# Mutating a minibinder against a Pseudoalteromonas GAF domain-containing protein

The target is a GAF domain-containing protein from Pseudoalteromonas.

Target sequence: MGNITNLTIQLSKPTLSVSAKLKIICKAIKQLVPSADRVSLWAFTEQKSEIFCLMCLNEANEFEFGQILKKNQFTPYFDYILQNRILNAGDARTHTVTQCFTDSYFEPLNIHSLLDLIFHYDFVPTGVICCEHTEQAIEWQESDITALQRIASLTTLFFAKDIAEIGLSQSELTAALNQP

Starting binder: NVKKLKKAIKKIIDKLDPEERKEFRKALKRRGFDRILEDENPSFRSEFQLLMFLFSFIEDSGLSDDEKEEFYEDLEEILEDLLDEFDDAIRNR

Co-folded model of the target and the binder:
Amino acid sequence: MGNITNLTIQLSKPTLSVSAKLKIICKAIKQLVPSADRVSLWAFTEQKSEIFCLMCLNEANEFEFGQILKKNQFTPYFDYILQNRILNAGDARTHTVTQCFTDSYFEPLNIHSLLDLIFHYDFVPTGVICCEHTEQAIEWQESDITALQRIASLTTLFFAKDIAEIGLSQSELTAALNQP
Amino acid sequence: NVKKLKKAIKKIIDKLDPEERKEFRKALKRRGFDRILEDENPSFRSEFQLLMFLFSFIEDSGLSDDEKEEFYEDLEEILEDLLDEFDDAIRNR
């Protein structure tokens, strides 16, 4: 039984909270993308001027949520992800789209590579799946991209309408994610 | 993928004991999945929700591990086909 089928079965259980489902997705991404030291899911909020971290599985295998990244601080990144579906930044600190993160985001977290897949609902950008590699820059493999594309399809089918509708405000998202 | 889903449902019904079969049919109707099976052009989300229900029901059933694995193989093929069609539809808008 394949990894995508196993993930689908786990997510199909009706008693799981949104928080629990997001954690399951993060774990699956980390298993399928072995170079991902950090894995996170983000929703576009505030009329796409921000992304809100729905869930992050960090390099210490701890779950976090609630971080906000703003377009006015990271403009080249937002301009790109609102118009593209894949951002492959093997050397994220020099990539023209992602180098804006270097001082305030990448350096404190020792991040060197970034692979983002932007998922949509009804042809509108709705969220981001983000994989990050620490310590040194690496080259993302085609299998990494293929795995993220499949996860994005599942995330869209399970959640994208709910994320787009529930994530109208940061307070509503925080309340939903704090439910066990 | 409606034809494959109908075939899978028939196979499941044939293997379930009478009590599980009754519960399975009740759950299908209660969730409106019988309407999806009659729809000539169901949405990706509705086919996906039916498929997720089938996975969940098989997992929780009293079927043997060998019987469950056979159904998982059938359902896995349907899932992969559905995801391929969904991805193609997104790419083509």
């Amino acid at each position: 039984m394949g990894n995508i089928t196993n993930l689908t079965i786990q997510l199909s259980k009706p008693t799981l909270s949104v928080s629990a489902k997001l954690k399951i997705i993060c774990k699956a991404i980390k298993q399928l993308v072995p170079s991902a030291d950090r894995v996170s899911l983000w929703a576009f909020t505030e009329q796409k001027s921000e992304i809100f971290c729905l869930m992050c599985l960090n390099e210490a295998n701890e779950f976090e949520f609630g971080q906000i990244l703003k377009k006015n601080q990271f403009t080249p990144y937002f301009d790109y992800i609102l118009q593209n579906r894949i951002l492959n930044a093997g050397d994220a600190r020099t990539h023209t789209v992602t180098q804006c993160f270097t001082d305030s985001y990448f350096e404190p977290l020792n991040i060197h590579s970034l692979l983002d897949l932007i998922f949509h609902y009804d042809f509108v950008p709705t969220g981001v799946i983000c994989c990050e590699h620490t310590e040194q820059a690496i080259e993302w493999q085609e299998s990494d991209i293929t795995a993220l594309q499949r996860i994005a399809s599942l995330t869209t089918l399970f959640f994208a309408k709910d994320i787009a509708e529930i994530g109208l405000s940061q307070s509503e998202l925080t309340a939903a994610l704090n439910q066990p | 993928n409606v034809k494959k889903l109908k075939k899978a449902i028939k196979k499941i019904i044939d293997k379930l004991d009478p009590e599980e079969r009754k519960e399975f049919r009740k759950a299908l109707k209660r969730r409106g999945f019988d309407r999806i099976l009659e729809d000539e052009n169901p949405s990706f989300r509705s086919e996906f929700q039916l498929l997720m229900f089938l996975f969940s029901f098989i997992e929780d059933s009293g079927l043997s591990d060998d019987e469950k694995e056979e159904f998982y193989e059938d359902l896995e093929e349907i899932l992969e086909d559905l995801l391929d069609e969904f991805d193609d539809a997104i790419r083509n808008r």

All structures and outcomes here are computed predictions, with no experimental confirmation.

## Variant 1

Q: Binder R45 hydrogen-bonds to the backbone of target L157, and binder L83 rests against target R150 and L154. What happens to binding with R45→H + L83→D?

A: It likely goes down, so the starting design remains the current lead. No reliable bound arrangement emerges. A short, charged aspartate may suit the greasy target L154 poorly, though losing the arginine could also matter.

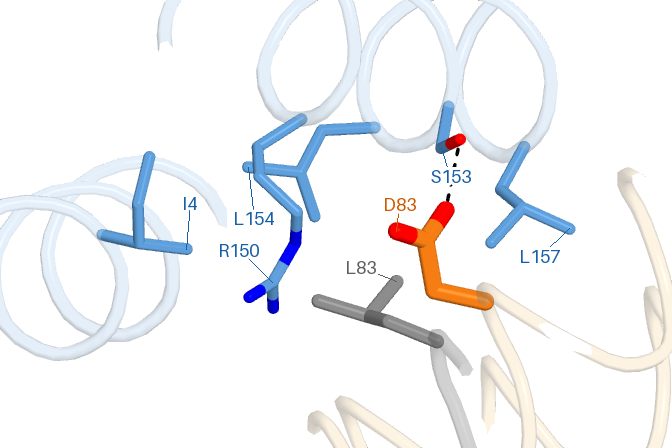
L83→D near target R150 and L154, with the old side chain gray, the new one orange and target residues blue. Here and below, any dashes link polar atoms that lie close in one sampled model; the description keeps to bonds found in a majority of the models.

## Variant 2

Q: Binder F55 covers target T5, T8 and I9, while the binder's terminal R93 touches target F123. Does F55→G + R93→H improve binding?

A: No, it is predicted to be roughly neutral, and the current lead stays. H93 still meets target F123, but G55 only grazes target I9. The phenyl ring appears dispensable in this setting.

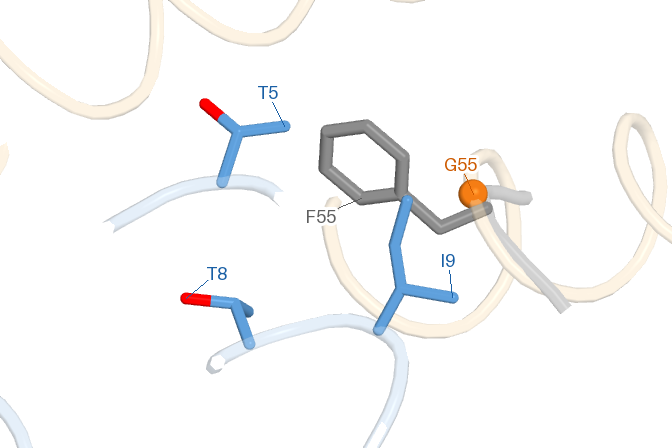
F55→G beside target T5, T8 and I9.

## Variant 3

Q: Binder E76 hydrogen-bonds to target T5 and the backbone of G2; binder R91 makes no lasting contact. What does E76→A + R91→Q do to affinity?

A: It leaves predicted affinity about the same, and neither mutation is kept. A76 touches target T5 without the hydrogen bonds, suggesting they add little here. Q91 stays off the interface.

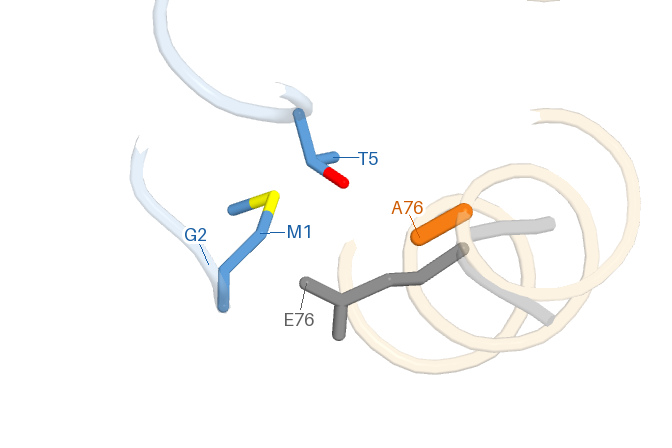
E76→A beside target M1, G2 and T5.

## Variant 4

Q: On binder helix 5, L79 contacts target T8, and L83 contacts target R150 and L154. What happens to binding with L79→T + L83→E?

A: It likely stays put, so the current lead stands. The binder shifts, bringing T79 to target F158. E83 forms a salt bridge with target R150 and lies against S153 and L157. Glutamate's extra length over aspartate may let it pair its charge while still packing.

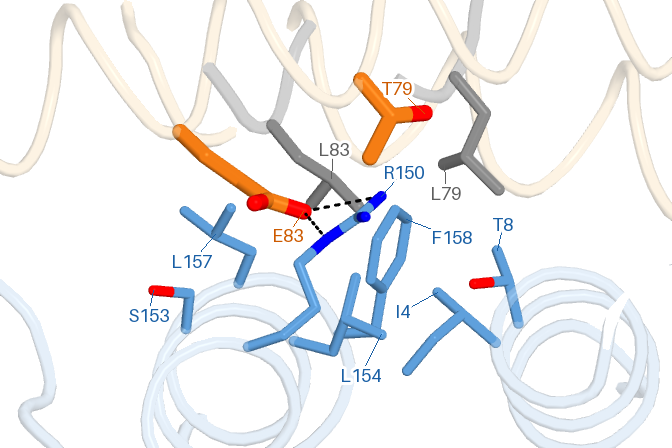
L79→T + L83→E among target T8, R150, S153, L154, L157 and F158.

## Variant 5

Q: On binder helix 4, F48 sits against target L154, L157 and F158, and F55 against target T5, T8 and I9. Does F48→K + F55→N improve binding?

A: No, modelled binding is about level, and the pair is dropped. K48 lies along target L157 and F158 and hydrogen-bonds to the L157 backbone, while N55 touches target I9. Lysine's hydrocarbon stem may partly replace the ring.

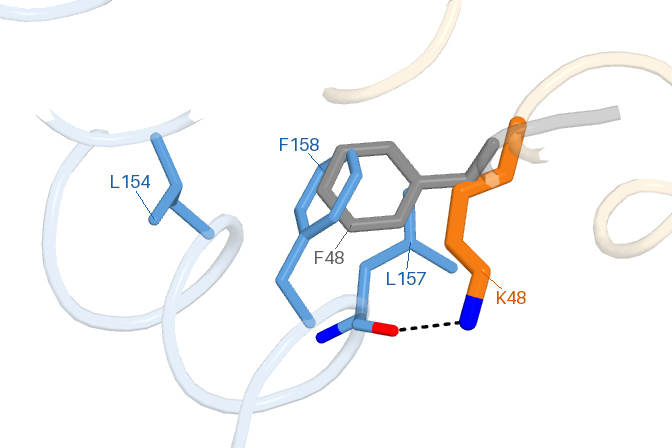
F48→K beside target L154, L157 and F158.

## Variant 6

Q: Binder M52 touches target T8, S12 and F158. Binder D87 makes a salt bridge with target R150 and a hydrogen bond to S153. What does M52→K + D87→E do to affinity?

A: It raises predicted affinity greatly, and this variant becomes the current lead. E87 keeps the polar links and now also packs against target R150 and S153, while K52 retains target S12 and F158. The longer acid may fit more snugly, but either mutation could drive the gain.

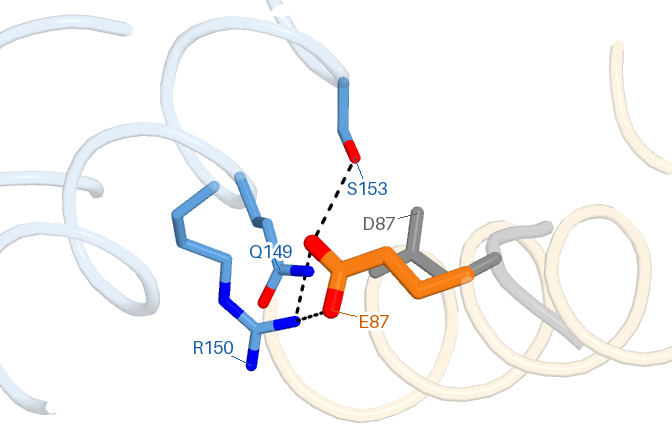
D87→E beside target Q149, R150 and S153.

## Variant 7

Q: Binder L79 now rests on target I4, T5 and T8, while binder A89 has no stable contact. What happens to binding with L79→H + A89→D?

A: It likely goes up, and both mutations join the current lead. H79 stays against target I4 and T8 and adds hydrogen bonds to T5 and T8. Histidine plausibly suits these threonines by offering their hydroxyls a partner. D89 makes no lasting contact, though it could contribute indirectly.

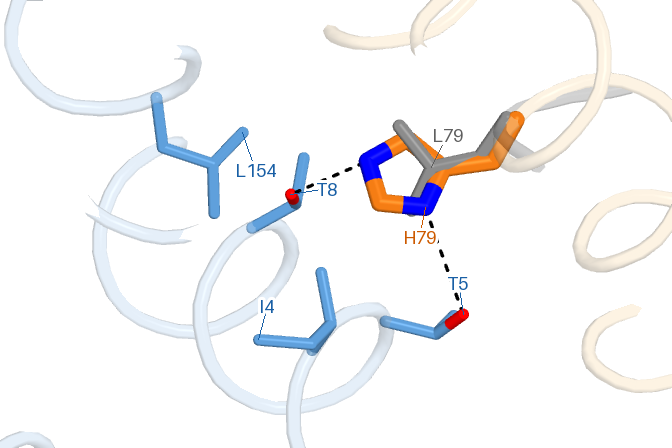
L79→H beside target I4, T5, T8 and L154.

## Variant 8

Q: Binder E77, in helix 5, has no regular target partner, and binder R93 leans on target F123. Does E77→P + R93→H improve binding?

A: Yes, in the prediction, and both are carried forward. H93 keeps target F123, and P77 gains no partner. The contacts do not explain the gain: proline usually strains a helix, and R93→H was part of a neutral pair in variant 2.

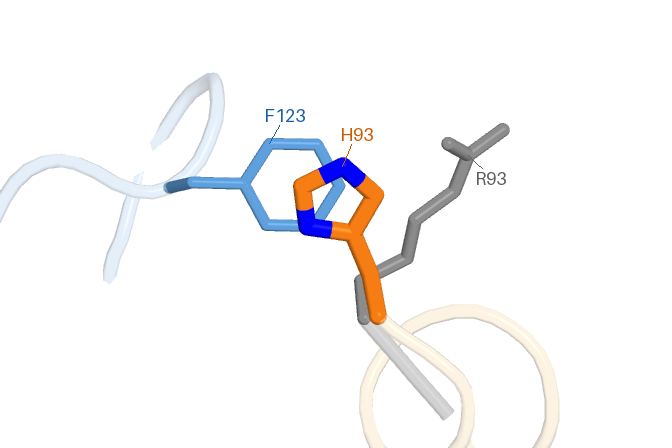
R93→H beside target F123.

## Variant 9

Q: Binder F48 contacts target L157 and F158, and binder L83 contacts target R150 and L154. What does F48→V + L83→K do to affinity?

A: It sharply reduces predicted affinity, so the current lead holds. The binder cannot be placed with confidence. Lysine may repel target R150, and valine may be too short to replace the ring; their effects cannot be separated.

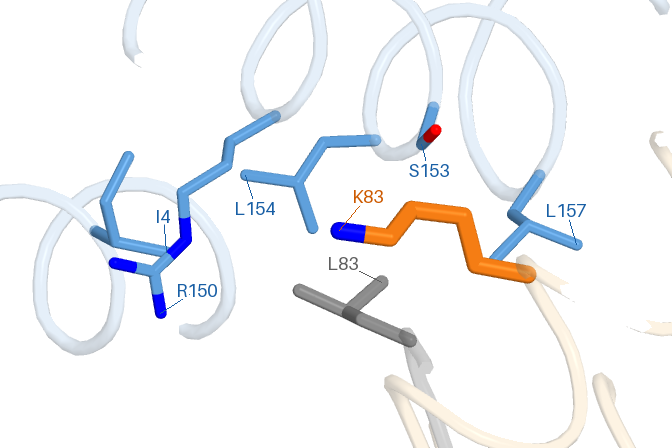
L83→K near target R150, L154 and L157.

## Variant 10

Q: Binder S56 brushes target S12 and P14, while binder F86 lies across target S153, T156 and L157. What happens to binding with S56→R + F86→H?

A: It likely falls steeply, and neither is kept. R56 presses on target S12. H86 hydrogen-bonds to target S153 and keeps T156 but loses L157. Binder E76 and H79 also lose their hydrogen bonds to target T5. Reduced hydrophobic cover, arginine's bulk or both may be responsible.

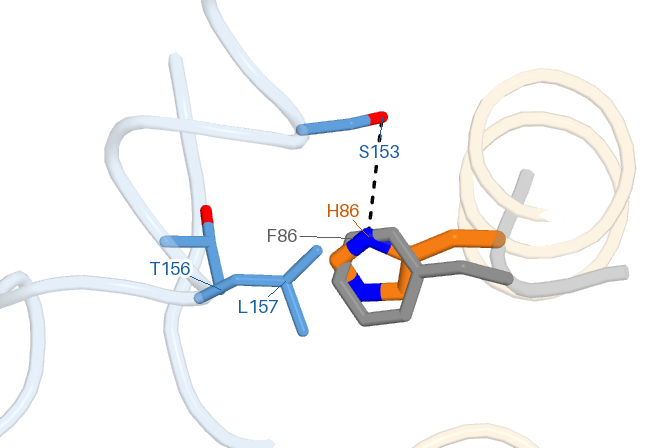
F86→H beside target S153, T156 and L157.

## Variant 11

Q: Binder E80 forms a salt bridge with target R150, and binder L83 sits against target R150 and L154. Does E80→H + L83→A improve binding?

A: No, it makes predicted binding much worse, and the current lead stays. There is no dependable complex to inspect. Removing an acid and most of a hydrophobic side chain together probably leaves too little support around target R150.

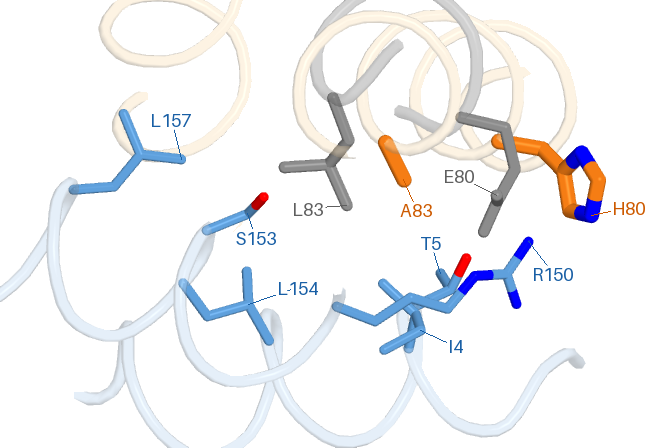
E80→H + L83→A near target I4, R150 and L154.

## Variant 12

Q: Binder F55 covers target T5, T8 and I9; binder D60 has no persistent contact. What does F55→K + D60→E do to affinity?

A: It greatly reduces expected affinity, and the pair is discarded. No convincing bound position is found. Glycine and asparagine were tolerated at binder position 55 in the starting design, so a charge near target I9 may matter more than the missing ring.

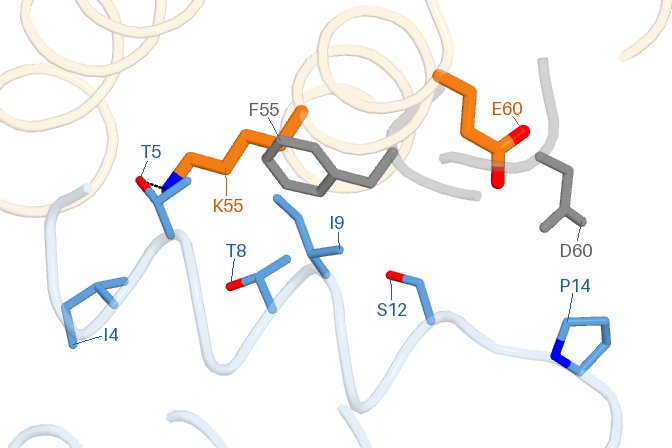
F55→K + D60→E near target T5, T8, I9 and P14.

## Variant 13

Q: Neither binder L28, in helix 2, nor D60, in helix 4, consistently touches the target. What happens to binding with L28→I + D60→E?

A: It likely stays put, and the current lead is unchanged. E60 reaches target P14, while I28 remains off the interface. This points to F55→K as the likelier cause of the drop in variant 12.

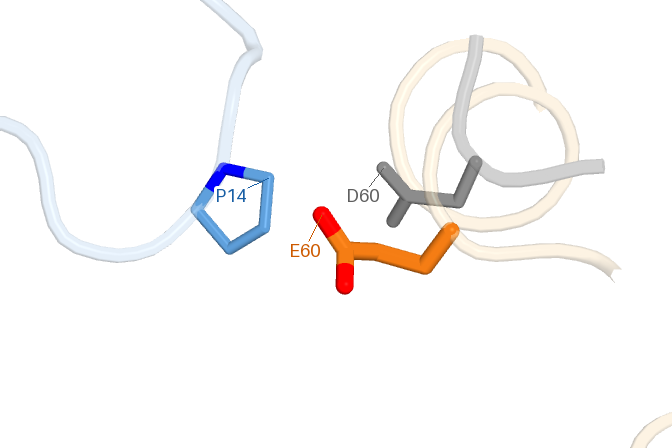
D60→E beside target P14.

## Variant 14

Q: Binder E47 and D60, both in helix 4, lack stable target contacts. Does E47→L + D60→E improve binding?

A: No, the computed effect is roughly neutral, and neither is adopted. Neither new side chain holds a contact, so the earlier reach to target P14 seems marginal.

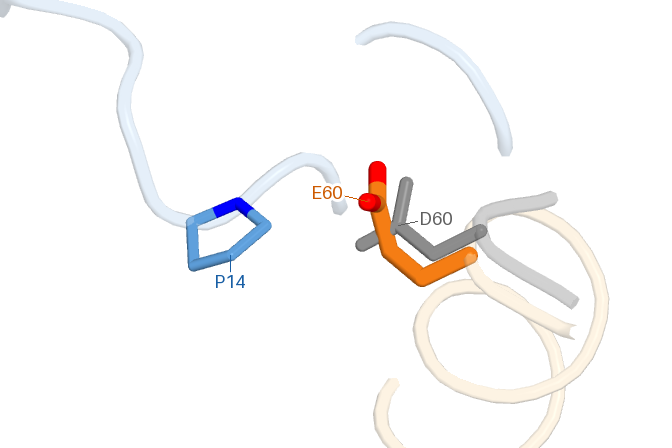
D60→E with target P14.

## Variant 15

Q: Binder F44 touches target L157, and binder Y72 touches target M1 and I9. What does F44→N + Y72→K do to affinity?

A: It leaves predicted affinity essentially alone, so the current lead remains. N44 loses its contact, K72 still meets target M1 and I9, and binder E59 picks up target I9. Neither aromatic ring appears essential.

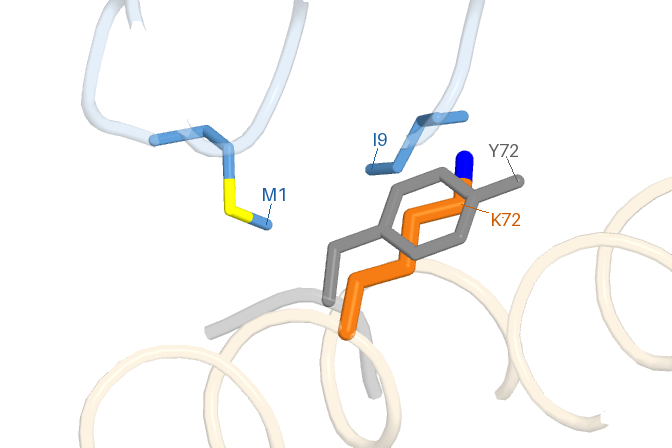
Y72→K beside target M1 and I9.

## Variant 16

Q: Binder E76 touches target M1 and T5 and hydrogen-bonds to T5 and the G2 backbone. Binder L83 contacts target R150 and L154. What happens to binding with E76→Y + L83→V?

A: It likely drops a long way, and both are set aside. Y76 rests on target M1, G2 and T5 without hydrogen bonds, and V83 keeps target R150 but loses L154. Since variant 3 tolerated losing those bonds, valine's shorter reach or tyrosine's bulk is the more plausible cause.

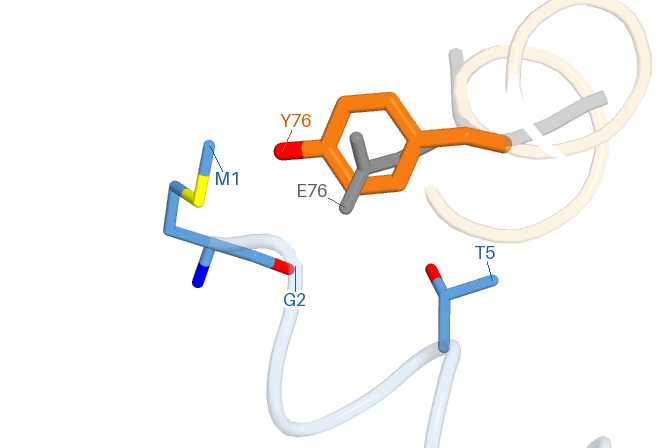
E76→Y beside target M1, G2 and T5.

## Variant 17

Q: Binder S56 grazes target S12 and P14. Binder E87 packs against target R150 and S153, with a salt bridge and a hydrogen bond respectively. Does S56→G + E87→D improve binding?

A: No, it makes modelled binding worse, and the current lead stands. G56 grazes the same residues, while D87 keeps the polar links but loses the packing. This echoes variant 6 in favoring glutamate, although glycine could also loosen binder helix 4.

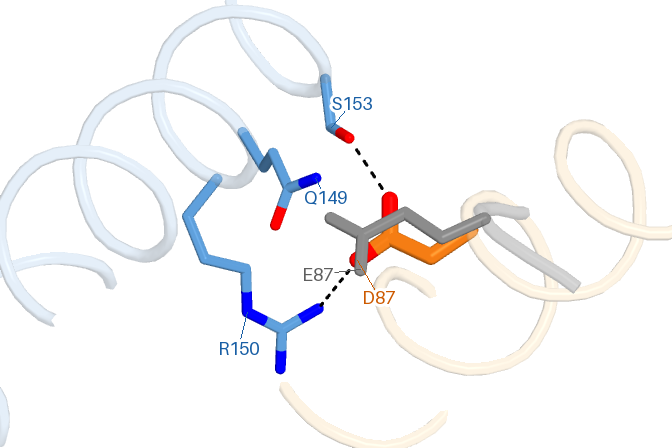
E87→D beside target Q149, R150 and S153.

## The final design

The best design is variant 8, which carries M52→K + E77→P + L79→H + D87→E + A89→D + R93→H and is predicted to bind far better than the start.

Final binder: NVKKLKKAIKKIIDKLDPEERKEFRKALKRRGFDRILEDENPSFRSEFQLLKFLFSFIEDSGLSDDEKEEFYEDLEPIHEDLLDEFEDDIRNH

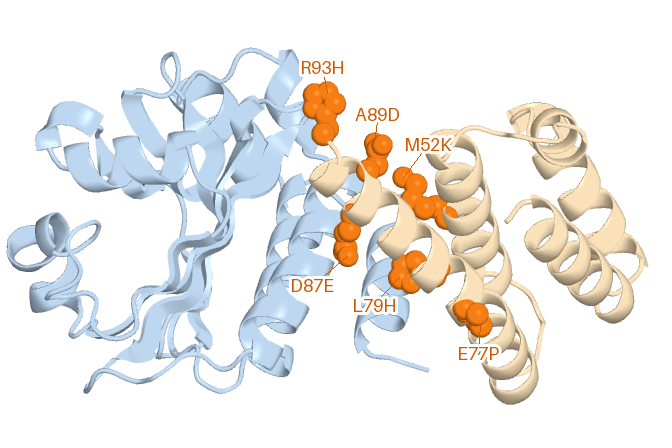
The whole final complex, with the target pale blue, the binder pale orange and side chains that differ from the start as orange spheres.

## What this target wants from a binder

The predictions favor an interface carried by binder helices 4 and 5, with acids at binder positions 80, 84 and 87 around target R150. At 87 they lean toward glutamate, which adds packing to its salt bridge. Because mutations come in pairs, such single-position preferences are inferences.

Nearby, they favor binder L83 against target L154 and binder F86 against target L157. Variants with aspartate, lysine, alanine or valine at 83, or histidine at 86, all lose ground, so those choices are best avoided. Glutamate at 83 is tolerated with a shifted binder.

Toward the target's N-terminus, the favored design uses binder H79 to combine packing with hydrogen bonds to target T5 and T8. On helix 4, binder F48 and K52 cover target F158. Binder position 55 seems best left uncharged, and serine at 56 fares better than the pairs containing arginine or glycine. Binder positions 44, 60 and 72 appear more forgiving.